# Fitting a minibinder to an ArsR-type domain

A lone tyrosine is the only aromatic residue in this site on an HTH arsR-type domain-containing protein from Actinomycetes. Arginines, acidic residues and small nonpolar side chains make up most of the rest. The binder is a helical protein of 84 residues.

Target: MDFEPLGPDAPLYAIKANLFKALAHPVRIRVLEVLVDAGADGATIDDLAEQSSFDATALAQQLSVLRRHGAVTARRSGDEVRYDVAHPRIGELLAVAKAFLHDTTGRAHPAGRPQLRAVPHPDH

Starting binder: SNELERIINLIDEMEALVAENIKNMTDEVLKELEKYYDEAVKLIEKFIEENKDDPEKVKQGKDEYEFGKMLIEGSKARVERAKQ

Structure prediction before any mutation:
């Protein structure tokens, strides 16, 4: 699904939609999770492959999307290219999404296993 | 635009090629990367000049130039270290 370019006076809700389109892929979400956990150190593609179990070519394709939409940045560190989340608020956004899923489906419960129940979870 | 799309495709091919060879960068791969980058730079320079009054497009072109440069310099360093 291709992203539509926005003009300089696009309304914020259209800009937000493009941001969410940039995040709307399981590999991209997983990349962002690994980068958030890496903190200031960031990660190379090799680090991402090891942490995510996706191959390097698939990661390069998804990093390209994230980079161009401002979700990650790249920097040279010696003979490596390292990637970082573009801003710590990406981590906060992911944390809110996780909390939402926990509250509505019971998934990502910190101490327990996911349960197959109607939403909301009955014993929380 | 067609020009930006072609620039993006060239830089994406470079990124993929680096990712595929990150553990064993060779002179042959570096030569291929340099071919992609030489073409990309020509298009980027044209794109920036044609859009010099649009700061967002100038920034887009510069970002592609700098990322591609980063890939080349990292790959050169890997090849040189492998010779030591």
């Amino acid at each position: 699904m291709d992203f539509e370019p926005l003009g300089p006076d696009a309304p914020l809700y259209a800009i937000k939609a493009n941001l969410f389109k940039a995040l709307a892929h399981p590999v991209r979400i997983r990349v962002l999770e690994v980068l958030v956990d890496a903190g200031a150190d960031g990660a190379t593609i090799d680090d991402l492959a090891e942490q995510s179990s996706f191959d390097a070519t698939a990661l390069a394709q998804q990093l390209s999307v994230l980079r161009r939409h401002g979700a990650v940045t790249a920097r040279r560190s010696g003979d490596e290219v390292r990637y970082d989340v573009a801003h710590p608020r990406i981590g906060e956004l992911l944390a809110v999404a996780k909390a939402f899923l926990h509250d509505t489906t019971g998934r990502a419960h910190p101490a327990g296993r996911p349960q197959l129940r109607a939403v909301p979870h009955p014993d929380h | 635009s067609n020009e930006l799309e072609r620039i993006i495709n060239l830089i994406d091919e470079m990124e993929a090629l680096v990712a595929e060879n990150i553990k064993n960068m060779t002179d042959e791969v570096l030569k291929e990367l340099e071919k992609y980058y030489d073409e990309a730079v020509k298009l980027i320079e044209k794109f920036i000049e044609e859009n010099k009054d649009d700061p967002e497009k100038v920034k887009q072109g510069k970002d592609e130039y700098e990322f591609g440069k980063m890939l080349i310099e990292g790959s050169k360093a890997r090849v040189e270290r492998a010779k030591q």

All structures and changes in binding here come from computation, not experiment. Each mutant is built on, and compared with, the best design so far, called the baseline.

## F to W at position 67

Problem: Binder F67, in helix 3, rests against target R67, A74 and Y83. Is W predicted to strengthen or weaken binding?

Solution: To weaken it greatly. No reliable bound arrangement emerges, perhaps because the larger ring does not fit.

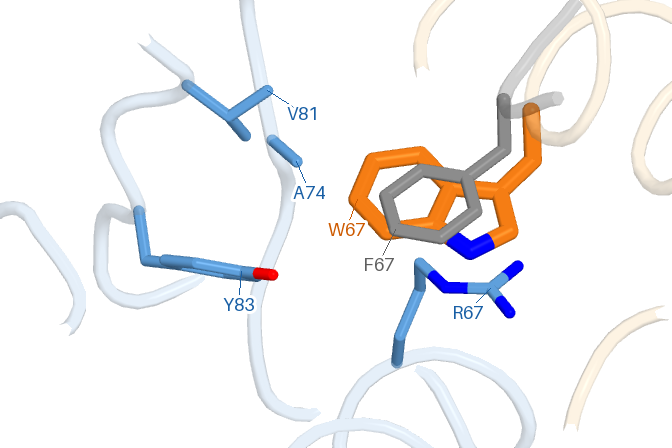
F to W at position 67 near target R67, A74 and Y83, with the old side chain gray, the new one orange and target residues blue. In every panel, a dashed line is a polar contact in that particular model; only those that persist from model to model count as bonds in the text.

## F to M at position 67, G to Y at position 74

Problem: Binder F67 sits against target Y83 and its neighbors, while binder G74, also in helix 3, grazes target R76 and D79. Do these replacements strengthen the hold?

Solution: No, predicted binding gets weaker. M67 misses target Y83. Y74 reaches target D79, E80 and V81, but binder E73 and R78 lose contacts. Either the missing ring or the added bulk could be responsible.

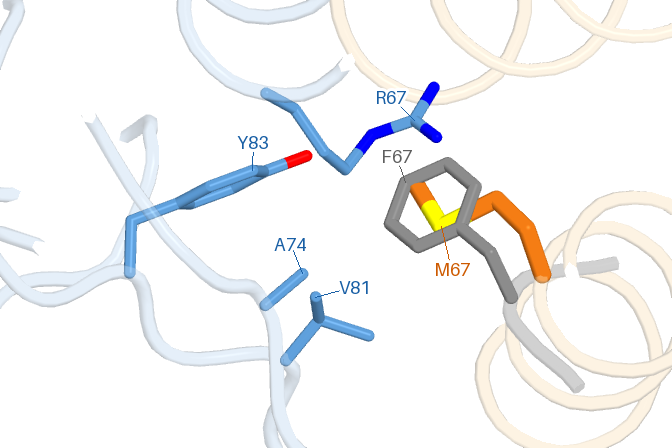
F to M at position 67, with target R67, A74 and Y83.

## I to Y at position 8, K to R at position 76

Problem: Binder I8, in helix 1, leans on target R68; binder K76 has no lasting contact. What does this pair do to affinity?

Solution: It raises predicted affinity greatly, and the mutant becomes the baseline. Y8 lies against target R68 and adds a backbone hydrogen bond, while binder R76 stays uninvolved. Binder E64 also gains a salt bridge to target R67 as binder E15 loses its own. The tyrosine is the likelier contributor, though the replacements come together.

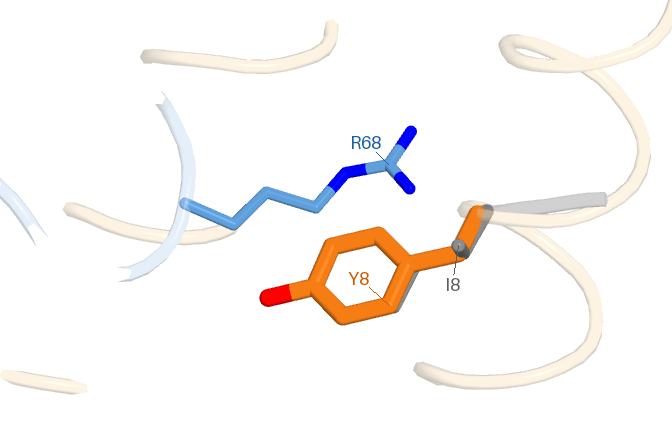
I to Y at position 8, with target R68.

## E to K at position 15

Problem: Binder E15, in helix 1, touches target A60 and hydrogen-bonds to S64 and Y83. With K, does the binder become less sticky?

Solution: Yes, far less sticky in the prediction. K15 bonds to the backbone of target A60 but gives up S64 and Y83. Lysine cannot accept hydrogen bonds, and its charge probably sits poorly near target R67.

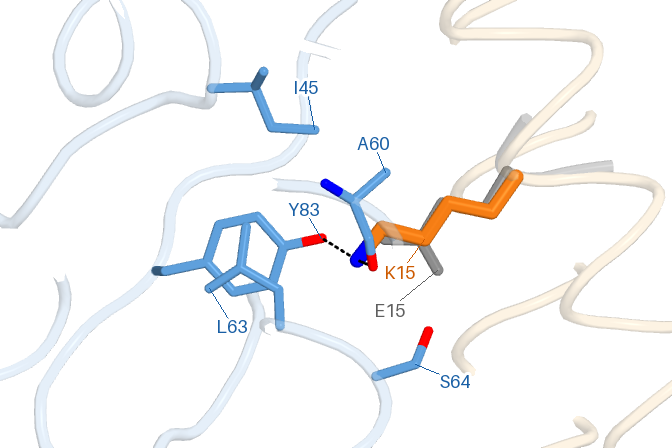
E to K at position 15, with target A60, S64 and Y83.

## E to D at position 64

Problem: Binder E64, in helix 3, forms salt bridges with target R67 and R68. Does D leave binding unchanged?

Solution: No, predicted binding drops sharply. The bridges survive, but binder E15 loses target A60 and S64, and binder D12 and E15 now pair with target R67. The shorter side chain may force a less favorable fit.

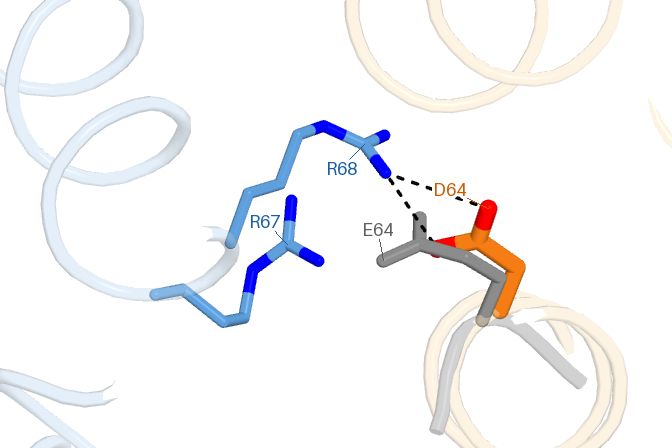
E to D at position 64, with target R67 and R68.

## F to I at position 67, G to R at position 74

Problem: Binder F67 meets target R67, A74 and Y83, and binder G74 only brushes target R76 and D79. Is this mutant predicted to bind more strongly or more weakly?

Solution: Much more weakly, with no dependable placement on the target. Branched isoleucine may be a poor substitute for a flat ring, or arginine may crowd position 74.

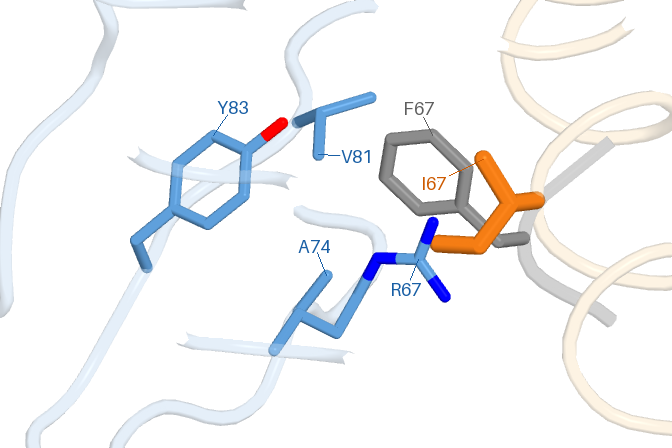
F to I at position 67, with target R67, A74 and Y83.

## Y to V at position 8

Problem: Binder Y8 lies against target R68 and makes a backbone hydrogen bond with it. Does V strengthen the hold?

Solution: No, predicted binding gets much weaker. V8 still touches target R68, but the hydrogen bond is gone, as it was with isoleucine. Short, branched nonpolar side chains seem to engage this arginine poorly.

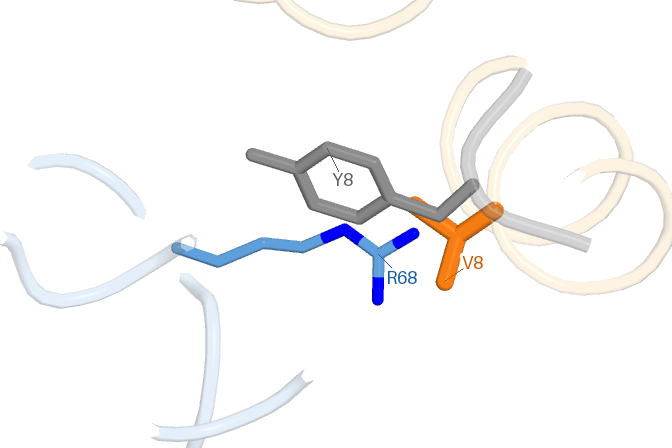
Y to V at position 8, with target R68.

## R to K at position 78

Problem: Binder R78, in helix 3, touches target D79 and hydrogen-bonds to its backbone. What does K do to affinity?

Solution: It raises predicted affinity, giving a new baseline. K78 stays against target D79 without the hydrogen bond, and binder I22 now touches target D46. These contacts do not clearly explain the gain; a slimmer positive side chain may suit this acidic loop.

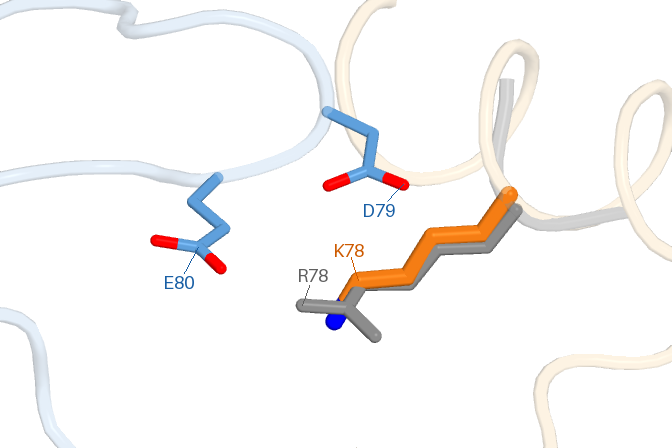
R to K at position 78, with target D79 and E80.

## E to Y at position 20, R to Y at position 81

Problem: Binder E20 hardly reaches target T57, while binder R81 forms a salt bridge with target D79. Does this mutant become less sticky?

Solution: Yes, it is predicted to be less sticky. Y20 settles against target T57, but Y81 makes no lasting contact. The lost charge pair may contribute, though neither replacement is tested alone.

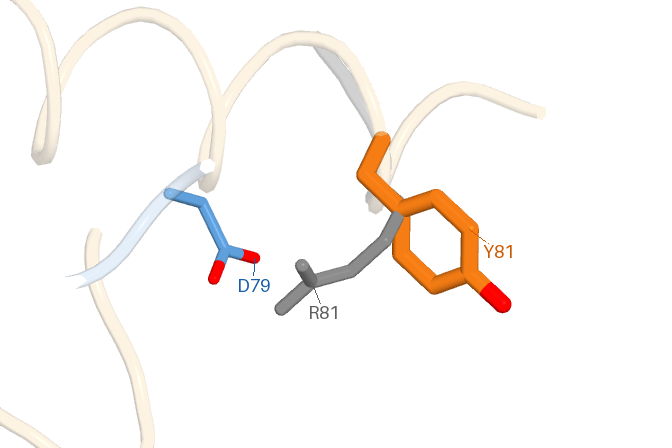
R to Y at position 81, with target D79.

## K to M at position 78

Problem: Binder K78 rests on target D79. Does M leave binding unchanged?

Solution: No, predicted binding goes down. M78 keeps that contact and is similar in shape, so the positive charge probably matters beside target D79 and E80.

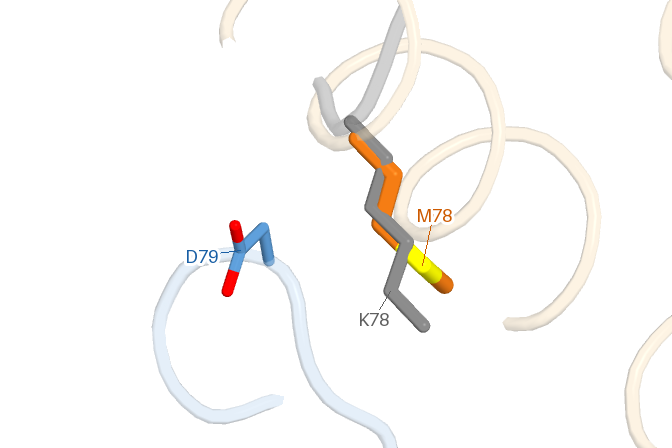
K to M at position 78, with target D79.

## E to Q at position 15, E to M at position 64

Problem: Binder E15 contacts target A60 and Y83, and binder E64 pairs with target R67 and R68. Is this mutant predicted to strengthen or weaken binding?

Solution: To weaken it greatly. Q15 preserves the glutamate's contacts, but M64 disengages and binder Y8 loses its backbone hydrogen bond. The missing salt bridges are the likelier cause, although both replacements remove negative charge near the arginines.

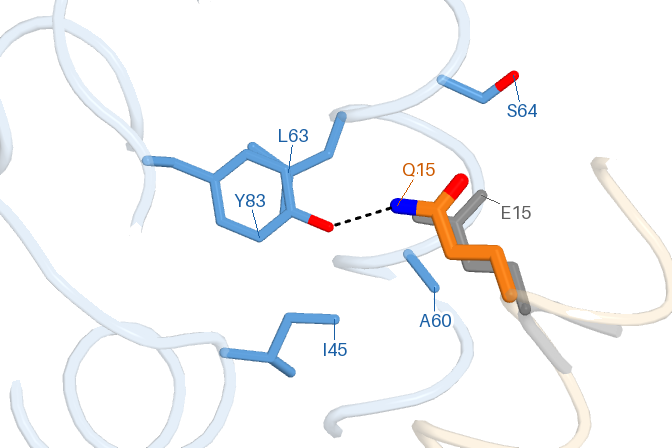
E to Q at position 15, with target A60, S64 and Y83.

## D to Q at position 12, I to L at position 22

Problem: Binder D12, in helix 1, hydrogen-bonds to target S64 and pairs with R68. Binder I22, in a loop, touches target D46. Do these replacements strengthen the hold?

Solution: No, predicted binding gets weaker. Q12 only skims the target, and L22 shifts to target I45. Losing an acid beside target R68 is a plausible cause.

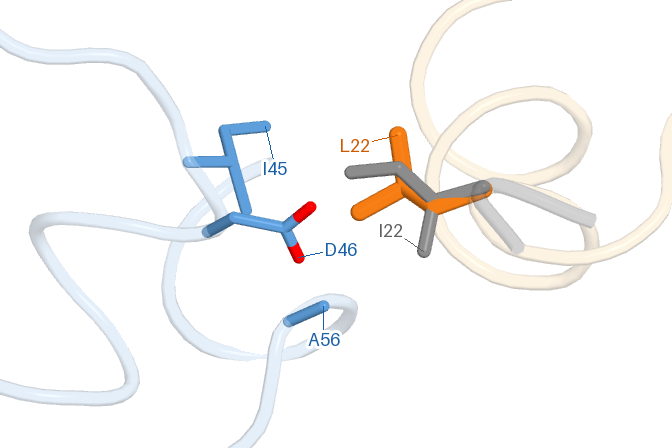
I to L at position 22, with target I45 and D46.

## I to S at position 22, G to S at position 74

Problem: Binder I22 lies against target D46, and binder G74 scarcely meets target R76 and D79. What do these serines do to affinity?

Solution: They raise predicted affinity, and this mutant becomes the baseline. S22 hydrogen-bonds to target D46 and S74 nestles against target D79 and E80, although binder D12 loses its bond to target S64. Either serine may help by offering a small polar partner to acidic residues.

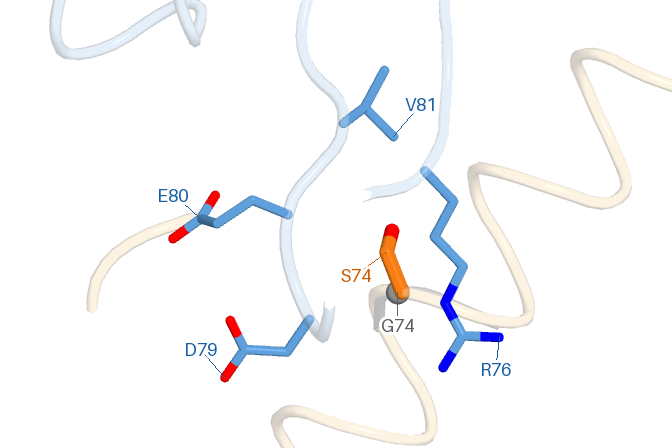
G to S at position 74, with target R76, D79 and E80.

## K to R at position 23

Problem: Binder K23, in the loop after helix 1, forms a salt bridge with target D46. With R, does the binder become less sticky?

Solution: No, it is predicted to be about equally sticky, so the baseline stays. R23 keeps the bridge, suggesting that either positive side chain serves.

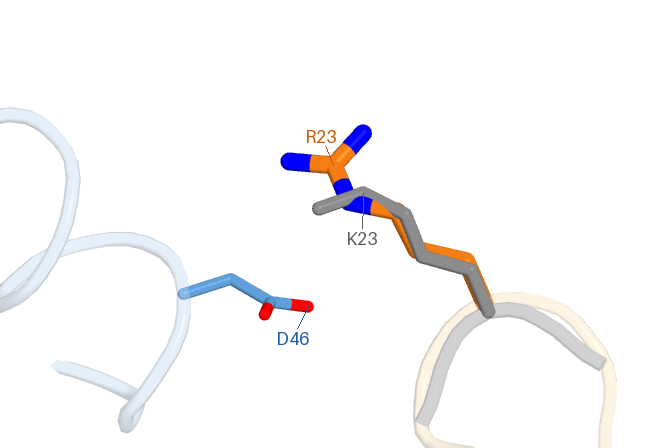
K to R at position 23, with target D46.

## L to F at position 71, S to F at position 74

Problem: In helix 3, binder L71 grazes target V81 and binder S74 touches target D79 and E80. Do these phenylalanines leave binding unchanged?

Solution: No, predicted binding falls steeply. Both rings reach target V81, but binder F67 loses target Y83, binder S22 its bond to target D46, and binder E73 its packing against target R76. The added bulk probably displaces the binder.

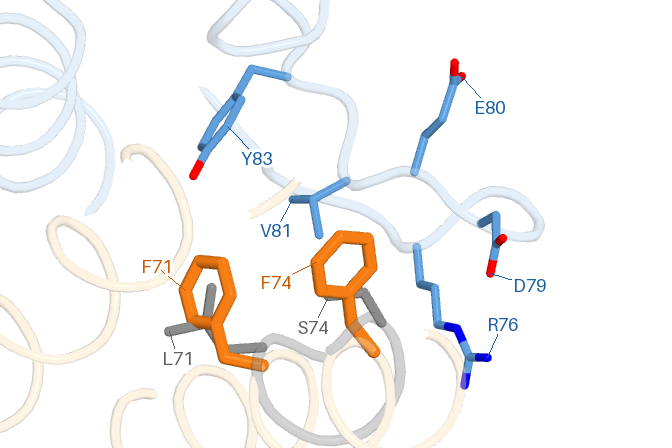
S to F at position 74 and L to F at position 71, with target D79, E80, V81 and Y83.

## E to M at position 73, A to D at position 77

Problem: Binder E73 forms a salt bridge with target R76, and binder A77 touches target D79. Is this mutant predicted to strengthen or weaken binding?

Solution: Neither; predicted binding stays about the same, and the baseline stands. M73 still lies against target R76 while D77 takes over the bridge, which may offset the loss.

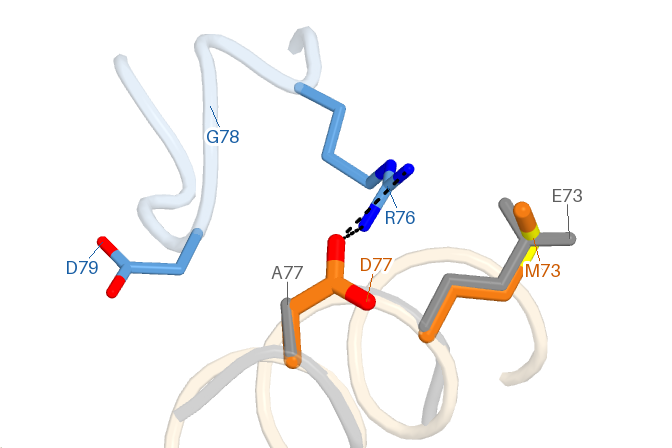
A to D at position 77 and E to M at position 73, with target R76 and D79.

## Y to E at position 8, S to H at position 22

Problem: Binder Y8 engages target R68, and binder S22 hydrogen-bonds to target D46. Do these replacements strengthen the hold?

Solution: No, predicted binding stays roughly where it was, and neither is kept. E8 retains the backbone hydrogen bond and adds a salt bridge to target R68. H22 bonds to target D46 and touches I45. Binder E64 loses its bridge to target R67 as binder E15 gains one, so the changes may balance.

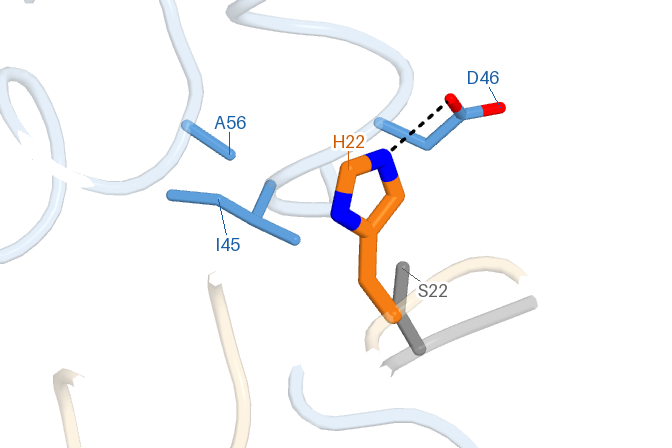
S to H at position 22, with target I45 and D46.

## K to Y at position 23, R to H at position 81

Problem: Binder K23 and R81 form salt bridges with target D46 and D79, respectively. What does this mutant do to affinity?

Solution: It leaves predicted affinity about unchanged, and the baseline remains. Y23 rests on target D46, while H81 hardly reaches target D79. Binder D12 and E15 regain hydrogen bonds to target S64, perhaps compensating for the lost bridges.

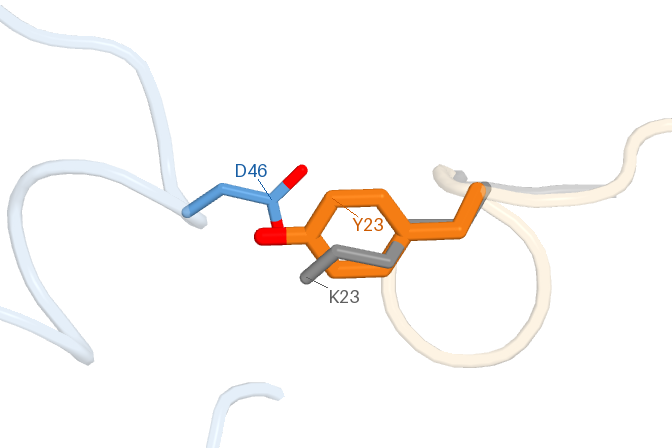
K to Y at position 23, with target D46.

## The final design

The best design carries I to Y at position 8, I to S at position 22, G to S at position 74, K to R at position 76 and R to K at position 78. It is predicted to bind far better than the start, with a confidently modelled interface.

Final binder: SNELERIYNLIDEMEALVAENSKNMTDEVLKELEKYYDEAVKLIEKFIEENKDDPEKVKQGKDEYEFGKMLIESSRAKVERAKQ

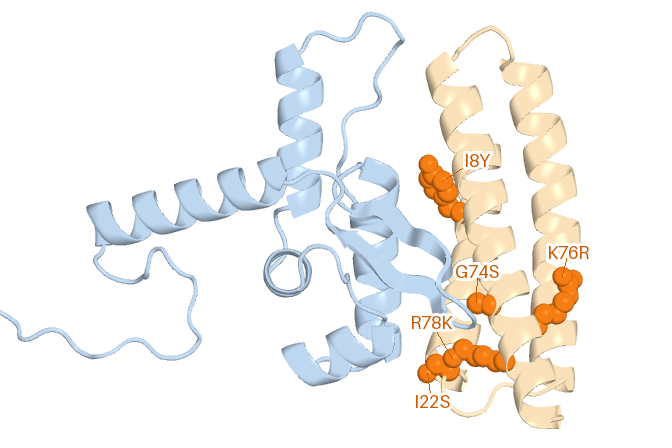
The final complex, with the target pale blue, the binder pale orange and side chains that differ from the start as orange spheres.

## What this target wants

The predictions favor acids facing target R67 and R68: aspartate at binder position 12 and glutamate, with its longer reach, at 64. Glutamate at binder position 15 supplies a hydrogen bond to target Y83. At binder position 8, tyrosine suits target R68, and glutamate appears workable in combination. Phenylalanine at binder position 67 fits against target R67, A74 and Y83 better than any alternative tried, though only tryptophan is tested alone.

Near the target's acids, the predictions favor a hydrogen-bond donor at binder position 22, serine at 74 and lysine at 78. The salt bridges from binder positions 23, 73 and 81 appear more negotiable.

They disfavor lysine at binder position 15, valine at 8, and neutral replacements at 64 or 78. Every mutant with a bulky residue at binder position 74 is also predicted to bind more weakly, though each carries another replacement.